Design review of a minibinder against a Bacteroidota response regulator

Target, a response regulator transcription factor from Bacteroidota: MKKPIRIAVVDDHAMVREGFISRLKENEELEVVLDAGNGIELLEKLKKRTVDVVLLDLEMPEMDGFETTEKLSQKYPDIKTIIVSSHNEEAFINHLLKNGARGFILKENGSETLVDAIYSVIENGYYFNDRISKAMLNGLLKSETIKPSFNKVDLTPREIEIIRLMSKEYTTREIAEKLFVSIRTIDGHRERIFEKTKARNAIGIIMYAVKHNLLD

Starting minibinder: QPPPYDYNPALSALALILVAQKKGKKLDLPKVIDEYFDIVEEGREKGMTREQVFEKGKKMIEAQ

Modelled complex:
């Protein structure tokens, strides 16, 4: 049995936190392991608990979500941070990305999109609306130079096939269906792909694949 | 049955654009990204499969 995704919920409004916790509890694969009213409280609690995903409000007293995101990316680089905001914050796109945020949802849509955002940042490394995604792509494509590699890859033909499907944004479930295997089998292949490529997320997989000429 | 098409197309855009650039295409990135996202939205509205949308986007980028 797969270990649950461990979630922290951070918002200065207790009723908002309770609503998110209640929604997340509906999913057996998700476990809320801590909640906090601000970034300072979050960082203290993280000393004692392992968290995979942080749902983080931007507008908090003491330490706001921008400062908290920056500190998380420095101290806990493996934690995926999803920003939960009352307003679309296009003006802060570059700041969010530079500070290590991996997702963004609006509070008004939070309960409906929350689970999808968590799965997306774990599986694909991000969850952003179209406007933020376009800004991310423009920034990535302007600042990234892919050095070609002629080294042979240590990937099986099945692993390469899975990478190609990931580049078309098929989910683990969809890949399992297309290849006539279980979801657990695809999860195992994905784990080995990440280990072999040293990629941290699906974006890293795509860049690796382009570098090594795995995509046509 | 076609796969659900409610996901953001950032990964497929990244893949297609990077491959094209590696092959020497010089792309107007804001324009190409906008056009790809427009193709995705059209696909959602018309019930196109993810493969159909991906192929249409690929052809658009190759025609640049």
């Amino acid at each position: 049995m797969k270990k649950p995704i461990r979630i922290a919920v951070v918002d200065d409004h207790a009723m908002v936190r309770e609503g998110f916790i209640s929604r997340l509890k509906e999913n057996e694969e998700l476990e809320v392991v801590l909640d906090a009213g601000n970034g300072i409280e979050l960082l203290e609690k993280l000393k004692k608990r392992t968290v995979d995903v942080v749902l983080l409000d931007l507008e908090m007293p003491e330490m706001d979500g921008f400062e908290t995101t920056e500190k998380l990316s420095q101290k806990y680089p493996d934690i995926k941070t999803i920003i939960v905001s009352s307003h679309n914050e296009e003006a802060f796109i570059n700041h969010l990305l530079k500070n290590g945020a991996r997702g963004f949802i609006l509070k008004e849509n939070g309960s409906e999109t929350l689970v999808d955002a968590i799965y997306s940042v774990i599986e694909n490394g991000y969850y952003f609306n179209d406007r933020i995604s376009k800004a991310m792509l423009n920034g990535l494509l302007k600042s990234e130079t892919i050095k070609p590699s002629f080294n042979k890859v240590d990937l099986t033909p099945r692993e390469i096939e899975i990478i190609r499907l990931m580049s078309k944004e098929y989910t683990t479930r969809e890949i399992a269906e297309k290849l006539f295997v279980s979801i657990r089998t695809i999860d195992g292949h994905r784990e080995r792909i990440f280990e072999k490529t040293k990629a941290r997320n699906a974006i890293g997989i795509i860049m690796y694949a382009v570098k090594h000429n795995l995509l046509d | 049955q076609p796969p659900p098409y409610d996901y953001n197309p950032a990964l497929s855009a990244l893949a297609l654009i990077l491959v094209a650039q590696k092959k020497g295409k010089k792309l107007d990135l804001p324009k190409v990204i906008d056009e790809y996202f427009d193709i995705v939205e059209e696909g959602r509205e018309k019930g196109m499969t993810r493969e159909q949308v991906f192929e249409k986007g690929k052809k658009m980028i190759e025609a640049q």

The site is largely helical. It includes a hydrophobic surface formed by target Leu137, Leu141, Ile203, Ile206 and Val210, a loop carrying Glu169 and Tyr170, and charged residues such as Asp130, Lys134, Lys168 and Glu174. The binder meets it with three helices and an N-terminal loop. All structures and binding outcomes here are computed from modeled complexes, not measured.

Residues mentioned with numbers above 64 belong to the target, and the rest to the binder. Each trial is compared with the parent sequence, the best design up to that point, and its substitutions are dropped unless said to be kept.

Trial 1 makes Leu11→Ser and Val19→Phe in the first helix. Leu11 packs against target Tyr126, Glu169, Ala202 and Ile203, and Val19 against Leu215. Were the binder to take on both, the predicted result would be a large loss of binding. No reliable pose emerges. Serine probably leaves a hydrophobic space unfilled, though phenylalanine could also crowd its neighbors.

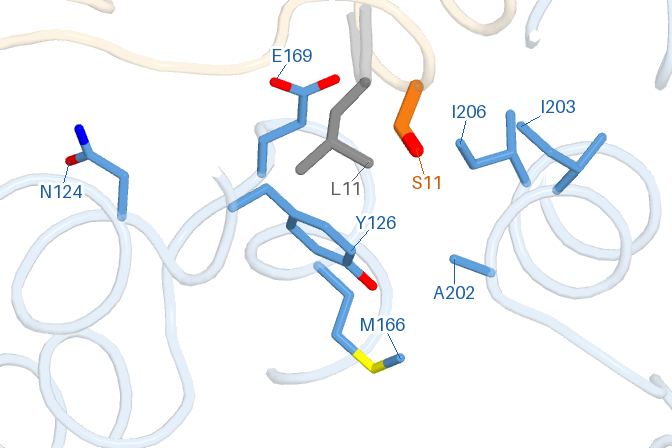
Leu11→Ser near target Tyr126, Glu169, Ala202 and Ile203, with the old side chain gray, the new one orange and the target blue. Throughout, dashed lines are the polar contacts of just the one model drawn; a bond that most other predictions lack is treated as absent in the text.

Trial 2 combines Pro3→Leu and Arg50→Met. Pro3 only grazes target Glu174, while Arg50, in the third helix, forms a salt bridge with it and a hydrogen bond to the Glu169 backbone. The predicted effect is reduced target engagement. Leu3 finds no lasting contact. Met50 still lies against Glu169 and Tyr170 but loses both polar links, a likely cost.

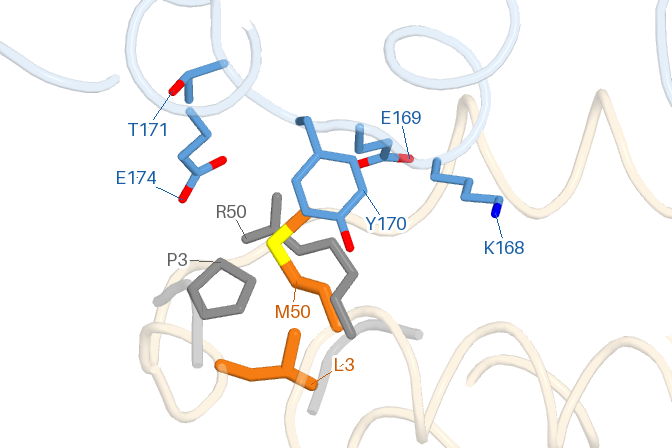
Arg50→Met and Pro3→Leu beside target Glu169, Tyr170 and Glu174.

Trial 3 makes Tyr5→Arg in the N-terminal loop and Ala63→Ser near the C-terminus, neither in steady touch with the target. Once these are made, the binder is expected to grip more tightly than the parent sequence does, and both are kept. The new side chains also lack stable contacts, so the interface does not explain the gain.

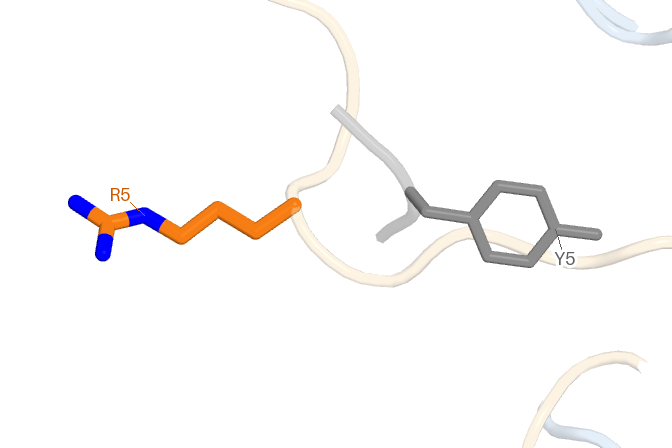
Tyr5→Arg, with the old binder laid onto the new pose and no target residue close enough to draw.

Trial 4 pairs Ser12→Asn with Phe37→Tyr. Ser12 hydrogen-bonds to target Glu169, and Phe37, in the second helix, rests on Asp130, Ser133, Lys134 and Leu137. In predicted binding, the advantage goes to the parent sequence by far. The variant cannot be placed with confidence, suggesting that at least one of these positions has little room for extra polar atoms.

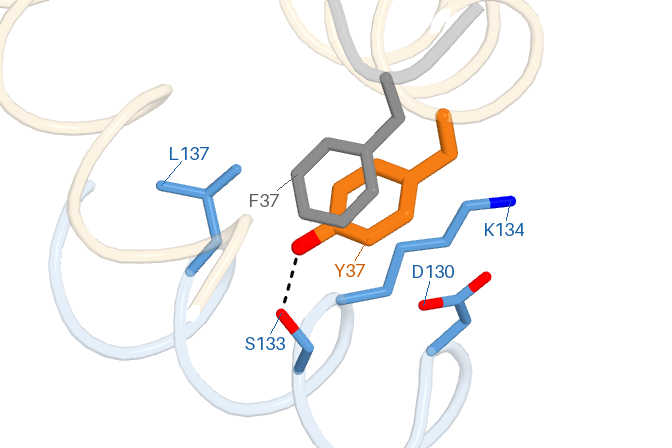
Phe37→Tyr among target Asp130, Ser133, Lys134 and Leu137.

Trial 5 tries Phe37→Met at that same patch, with Glu51→Asp. Glu51 forms a salt bridge with target Lys168 and a hydrogen bond with Tyr170. Predicted affinity worsens sharply, again without a dependable pose. Methionine lacks the ring's flat face, and aspartate keeps the charge but shortens its reach; either could be responsible.

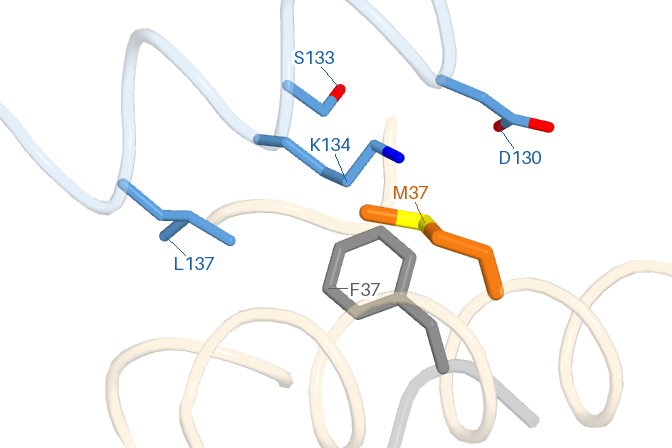
Phe37→Met against target Asp130, Ser133, Lys134 and Leu137.

Trial 6 makes Asn8→Ile and Val19→Asn. Asn8 hydrogen-bonds to target Tyr126 and Ser133, and Val19 lies against Leu215. Following these substitutions, modeled binding is greatly reduced. Both new residues merely brush the target. The pair removes hydrogen bonding from a polar spot and puts an amide beside a leucine, plausibly a mismatch at each position.

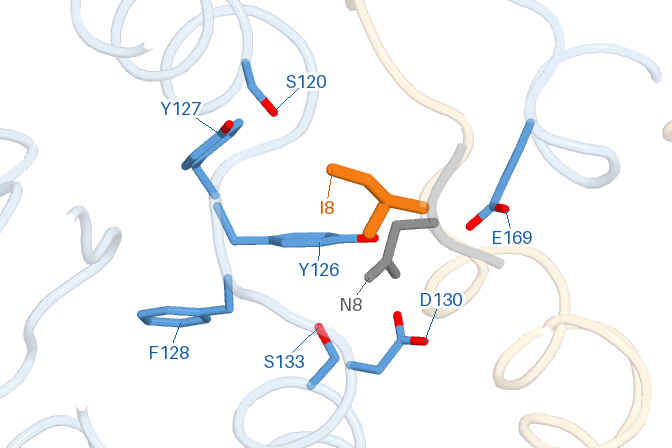
Asn8→Ile near target Tyr126, Phe128 and Ser133.

Trial 7 makes Pro9→Gly, Ala10→Ile and Ile33→Leu. Pro9 skims target Glu169, Ala10 touches Tyr126 and Leu137, and Ile33 sits on Lys134, Leu137 and Asn138. With all three, the predicted result is an improvement in binding, and they are kept. Gly9 makes a backbone hydrogen bond to Glu169, Ile10 reaches Ser133, Met136 and Ile203, and Leu33 retains its predecessor's partners. Binder Leu11 gains Ile206, while Asn8 lets go of Tyr126. Fuller hydrophobic packing and the added backbone bond are likely contributors, but their shares cannot be separated.

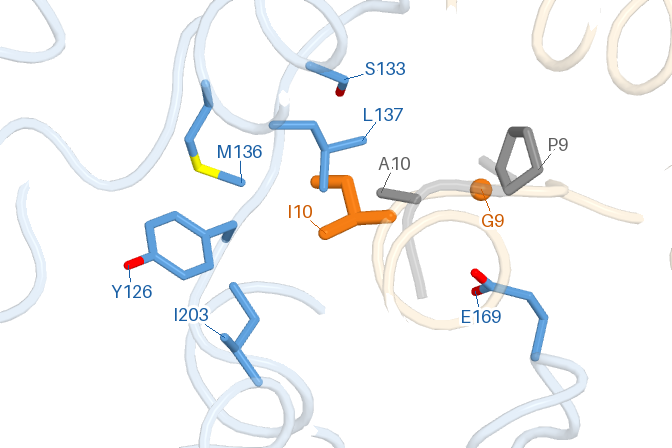
Ala10→Ile and Pro9→Gly with target Ser133, Met136, Glu169 and Ile203.

Trial 8 introduces Ser12→Leu, Ala15→Tyr and Arg50→Tyr. Ser12 and Arg50 both hydrogen-bond to target Glu169, Arg50 pairs with Glu174, and Ala15 sits just at the edge of Ser167, Ile206, Val210 and Leu215. Predicted engagement falls steeply, and no credible pose remains. Losing a hydroxyl and a positive charge beside the acidic loop may combine with crowding at position 15.

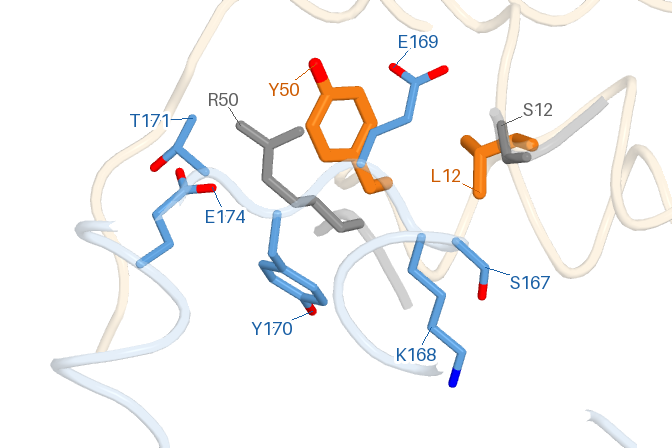
Arg50→Tyr and Ser12→Leu around target Glu169, Tyr170 and Glu174.

Trial 9 changes the second helix with Leu29→Phe, Leu33→Phe and Phe37→Arg. The old residues cover a strip from target Leu141 through Leu137 to Asp130. So altered, the binder is expected to hold far more loosely than the parent sequence. Phe29 spreads onto Leu137 and Asn138, Phe33 shifts to Ser133 and Lys134, and Arg37 trades its packing for a salt bridge with Asp130. Binder Ile10 loses Met136 and Ile203, suggesting that the changes unseat the first helix too.

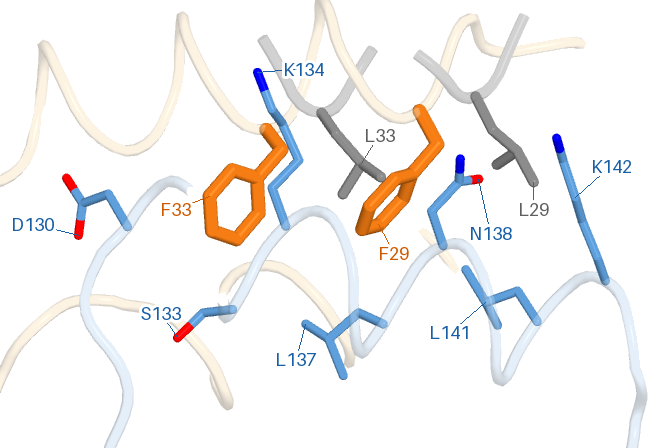
Leu33→Phe and Leu29→Phe along target Lys134, Leu137, Asn138 and Leu141.

Trial 10 makes Ile10→Val, Gln21→Asn and Asp34→Arg. Ile10 contacts target Ser133, Met136 and Ile203, Gln21 grazes Leu141, and Asp34 pairs with Lys134. The predicted advantage lies heavily with the parent sequence. Val10 falls short of Ile203, Asn21 changes little, and Arg34 has no steady partner. Binder Arg44 also loses its salt bridge with Asp130. Shorter reach and a charge reversal beside lysine are both plausible causes.

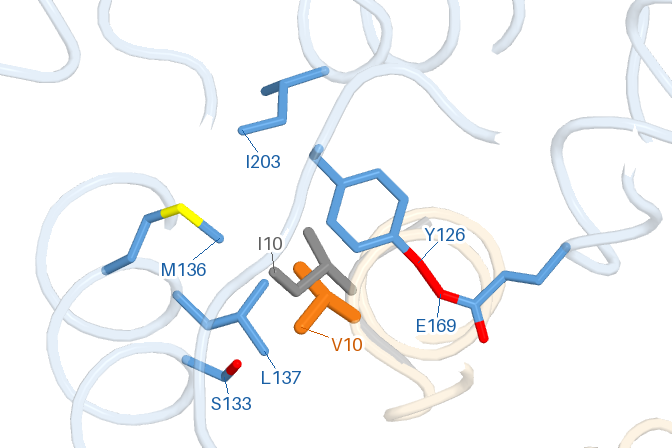
Ile10→Val near target Ser133, Met136 and Ile203.

Trial 11 combines Arg5→Lys and Arg44→Ile. Arg5 has no stable contact in this parent sequence, whereas Arg44 pairs with target Asp130. Computed affinity worsens. Neither new residue engages the target, making the lost salt bridge the simplest explanation.

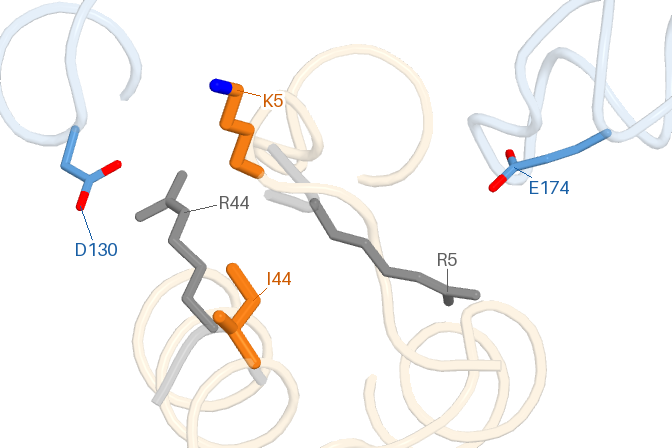
Arg5→Lys and Arg44→Ile, with target Asp130 and Glu174.

Trial 12 makes Asp6→Pro and Glu41→Arg. Asp6 now has no steady contact, and Glu41 sits close to the like charge of target Asp130. Following the pair, predicted binding is enhanced, and both are kept. Pro6 lightly touches Asp116 and Arg41 finds no lasting partner, but binder Arg5 gains a salt bridge with Glu123 and packing on Thr171. Proline may steady the loop, while removing Glu41 probably relieves repulsion.

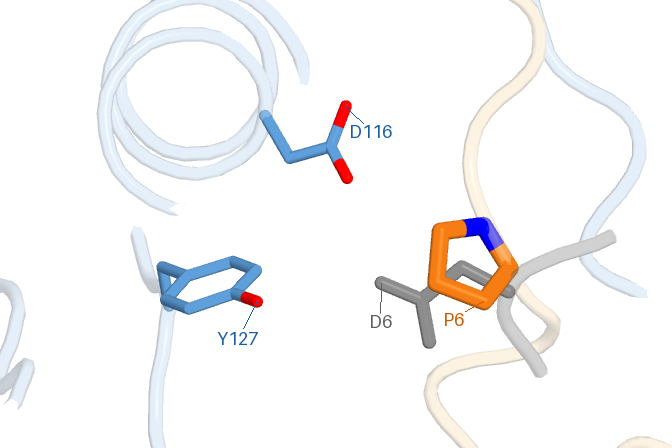
Asp6→Pro near target Asp116 and Tyr127.

Trial 13 tries Ala15→Leu and Leu18→His. Ala15 makes only glancing contacts, and Leu18 lies on target Leu141 and Val210. Were the binder to adopt them, a loss of binding would be expected. Leu15 reaches Leu215, and His18 adds Ile146 to the existing partners. The extra contact may not repay the cost of placing a polar ring on a hydrophobic surface.

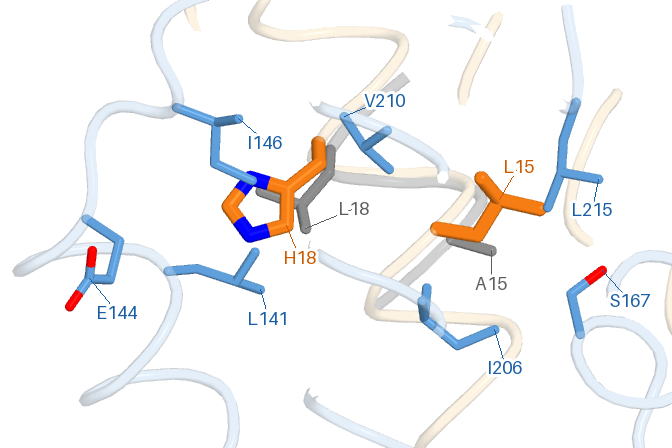
Leu18→His and Ala15→Leu by target Leu141, Ile146, Val210 and Leu215.

Trial 14 makes Asn8→Arg and Leu29→Tyr. Asn8 by now only brushes target Phe128, Asp130 and Glu169, while Leu29 rests on Leu141. Modeled engagement is reduced relative to the parent sequence. Arg8 hydrogen-bonds to the Phe128 backbone, and Tyr29 touches both Leu141 and Lys142. These added contacts do not account for the decline.

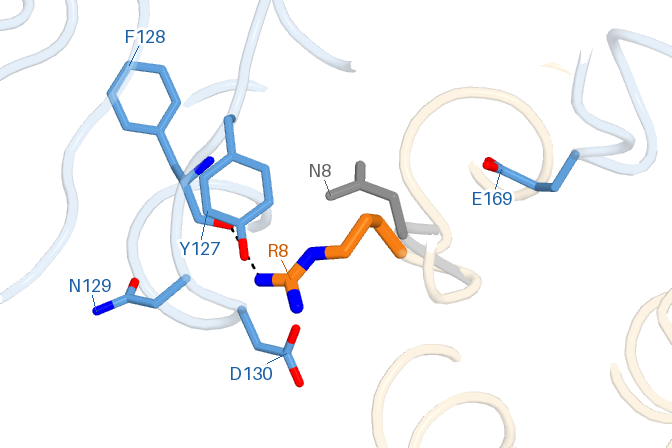
Asn8→Arg near target Phe128, Asp130 and Glu169.

Trial 15 makes Ala15→Ser and Leu18→Met, at the lightly touching alanine and the leucine on target Leu141 and Val210. Once they are in place, the predicted grip is looser. Ser15 remains marginal, and Met18 adds Met207. Contacts offer little explanation, though serine is a poorer helix former than alanine and methionine has more flexibility to lose on binding.

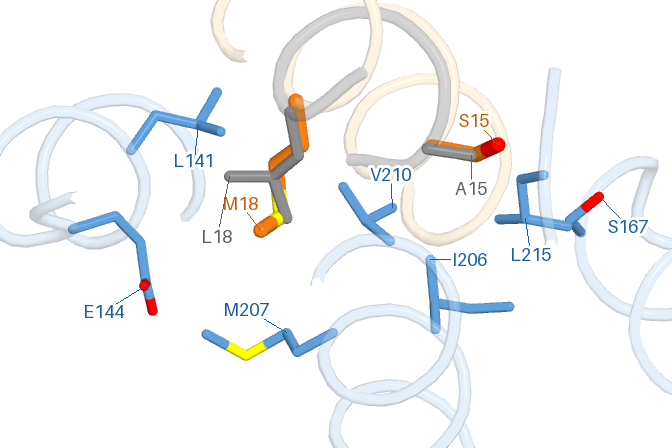
Leu18→Met and Ala15→Ser by target Leu141, Met207, Val210 and Leu215.

Trial 16 combines Leu11→Ile, Asp34→Asn and Phe54→Met. Leu11 packs among target Asn124, Ala202, Ile203 and Ile206, Asp34 pairs with Lys134, and Phe54 lies on Lys168. The prediction strongly favors the parent sequence. Ile11 shifts toward Tyr126, Ser167 and Glu169, and both it and Ile10 lose Ile203. Asn34 keeps only a hydrogen bond, Met54 stays on Lys168, and binder Arg5 loses Glu123. Altered branching at position 11 may unsettle the fit, with the lost charge adding to the cost.

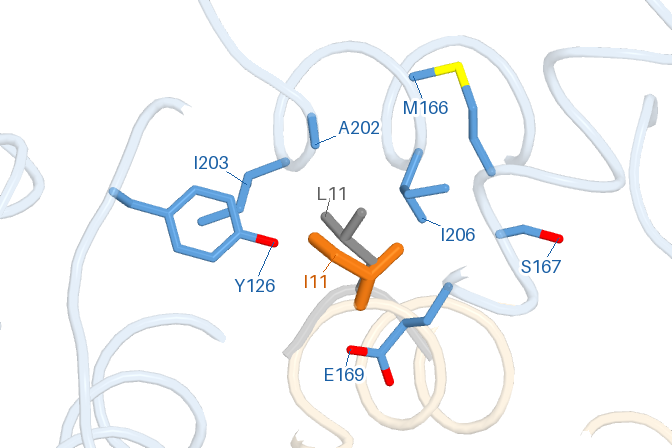
Leu11→Ile among target Tyr126, Glu169, Ala202, Ile203 and Ile206.

Trial 17 makes Arg5→Tyr and Phe54→Arg. Arg5 now lies across target Asp116, Tyr119, Ser120 and Thr171 and pairs with Glu123, while Phe54 covers Lys168. Expected affinity drops markedly. Tyr5 touches Glu123 and Thr171 without a salt bridge, and Arg54 puts a positive charge next to Lys168. Both changes appear to worsen the charge match.

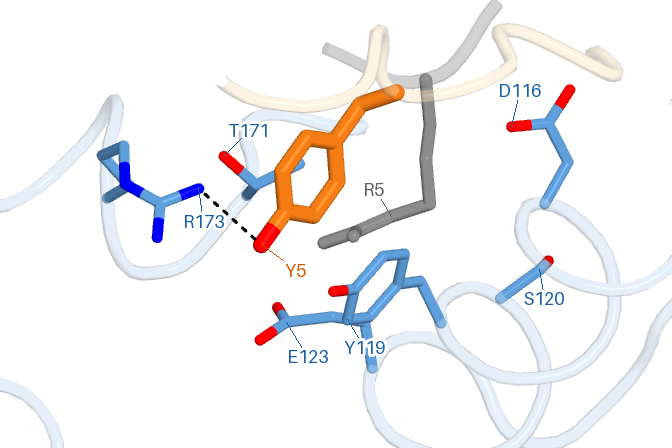
Arg5→Tyr with target Asp116, Tyr119, Glu123 and Thr171.

Trial 18 makes Ile10→Ala, Ala15→Arg and Glu51→Met. Ile10 reaches target Met136 and Ile203, Ala15 is in slight contact, and Glu51 pairs with Lys168. After these substitutions, predicted binding is much reduced. Ala10 falls back to Tyr126, and Met51 scarcely meets Lys168. Arg15 hydrogen-bonds to Ser167 and touches Leu215, apparently too little to offset the lost packing and salt bridge.

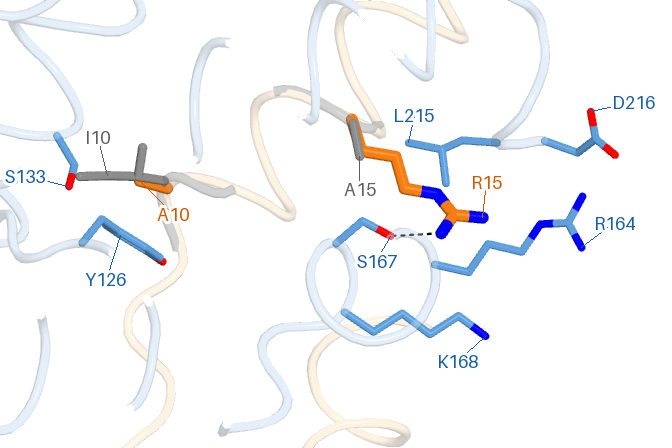
Ile10→Ala and Ala15→Arg near target Tyr126, Ser133, Ser167 and Leu215.

The best design overall comes from trial 12 and carries Tyr5→Arg, Asp6→Pro, Pro9→Gly, Ala10→Ile, Ile33→Leu, Glu41→Arg and Ala63→Ser. It is predicted to bind far better than the starting design, with a confidently modeled interface.

Final sequence: QPPPRPYNGILSALALILVAQKKGKKLDLPKVLDEYFDIVREGREKGMTREQVFEKGKKMIESQ

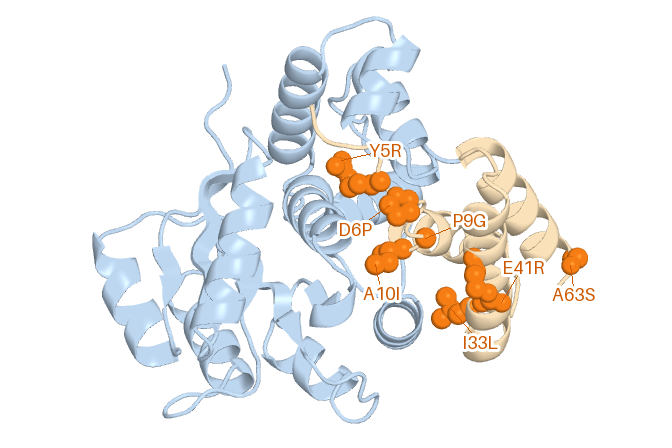
The final complex, with the target pale blue, the binder pale orange and side chains that differ from the start as orange spheres.

Every trial changes several residues, so preferences at single positions remain inferences. The predictions favor an aliphatic face on the first helix, with Ile10 and Leu11 reaching target Ile203 and Leu18 covering Leu141 and Val210. Leu14 and Ile17, never varied, complete that face. The second helix extends it with Leu29, Leu33 and Phe37 along target Leu141, Leu137 and Ser133. At target Glu169, the favored arrangement is backbone hydrogen bonding from positions 9 to 12, helped by the small hydroxyl side chain of Ser12.

Around this core, the predictions favor complementary charges: Arg5 for target Glu123, Arg44 for Asp130, Arg50 for Glu174, Asp34 for Lys134, and Glu51 for Lys168, with Phe54 lying against that lysine. They disfavor like charges beside Asp130, Lys134 or Lys168, shorter side chains at position 10, and aromatic rings at position 29. Every variant that replaces Leu11, Ala15 or Phe37 also fares worse, even with a close chemical relative. Added contacts alone are a poor guide on this target, where the models favor keeping the hydrophobic fit and its surrounding salt bridges together.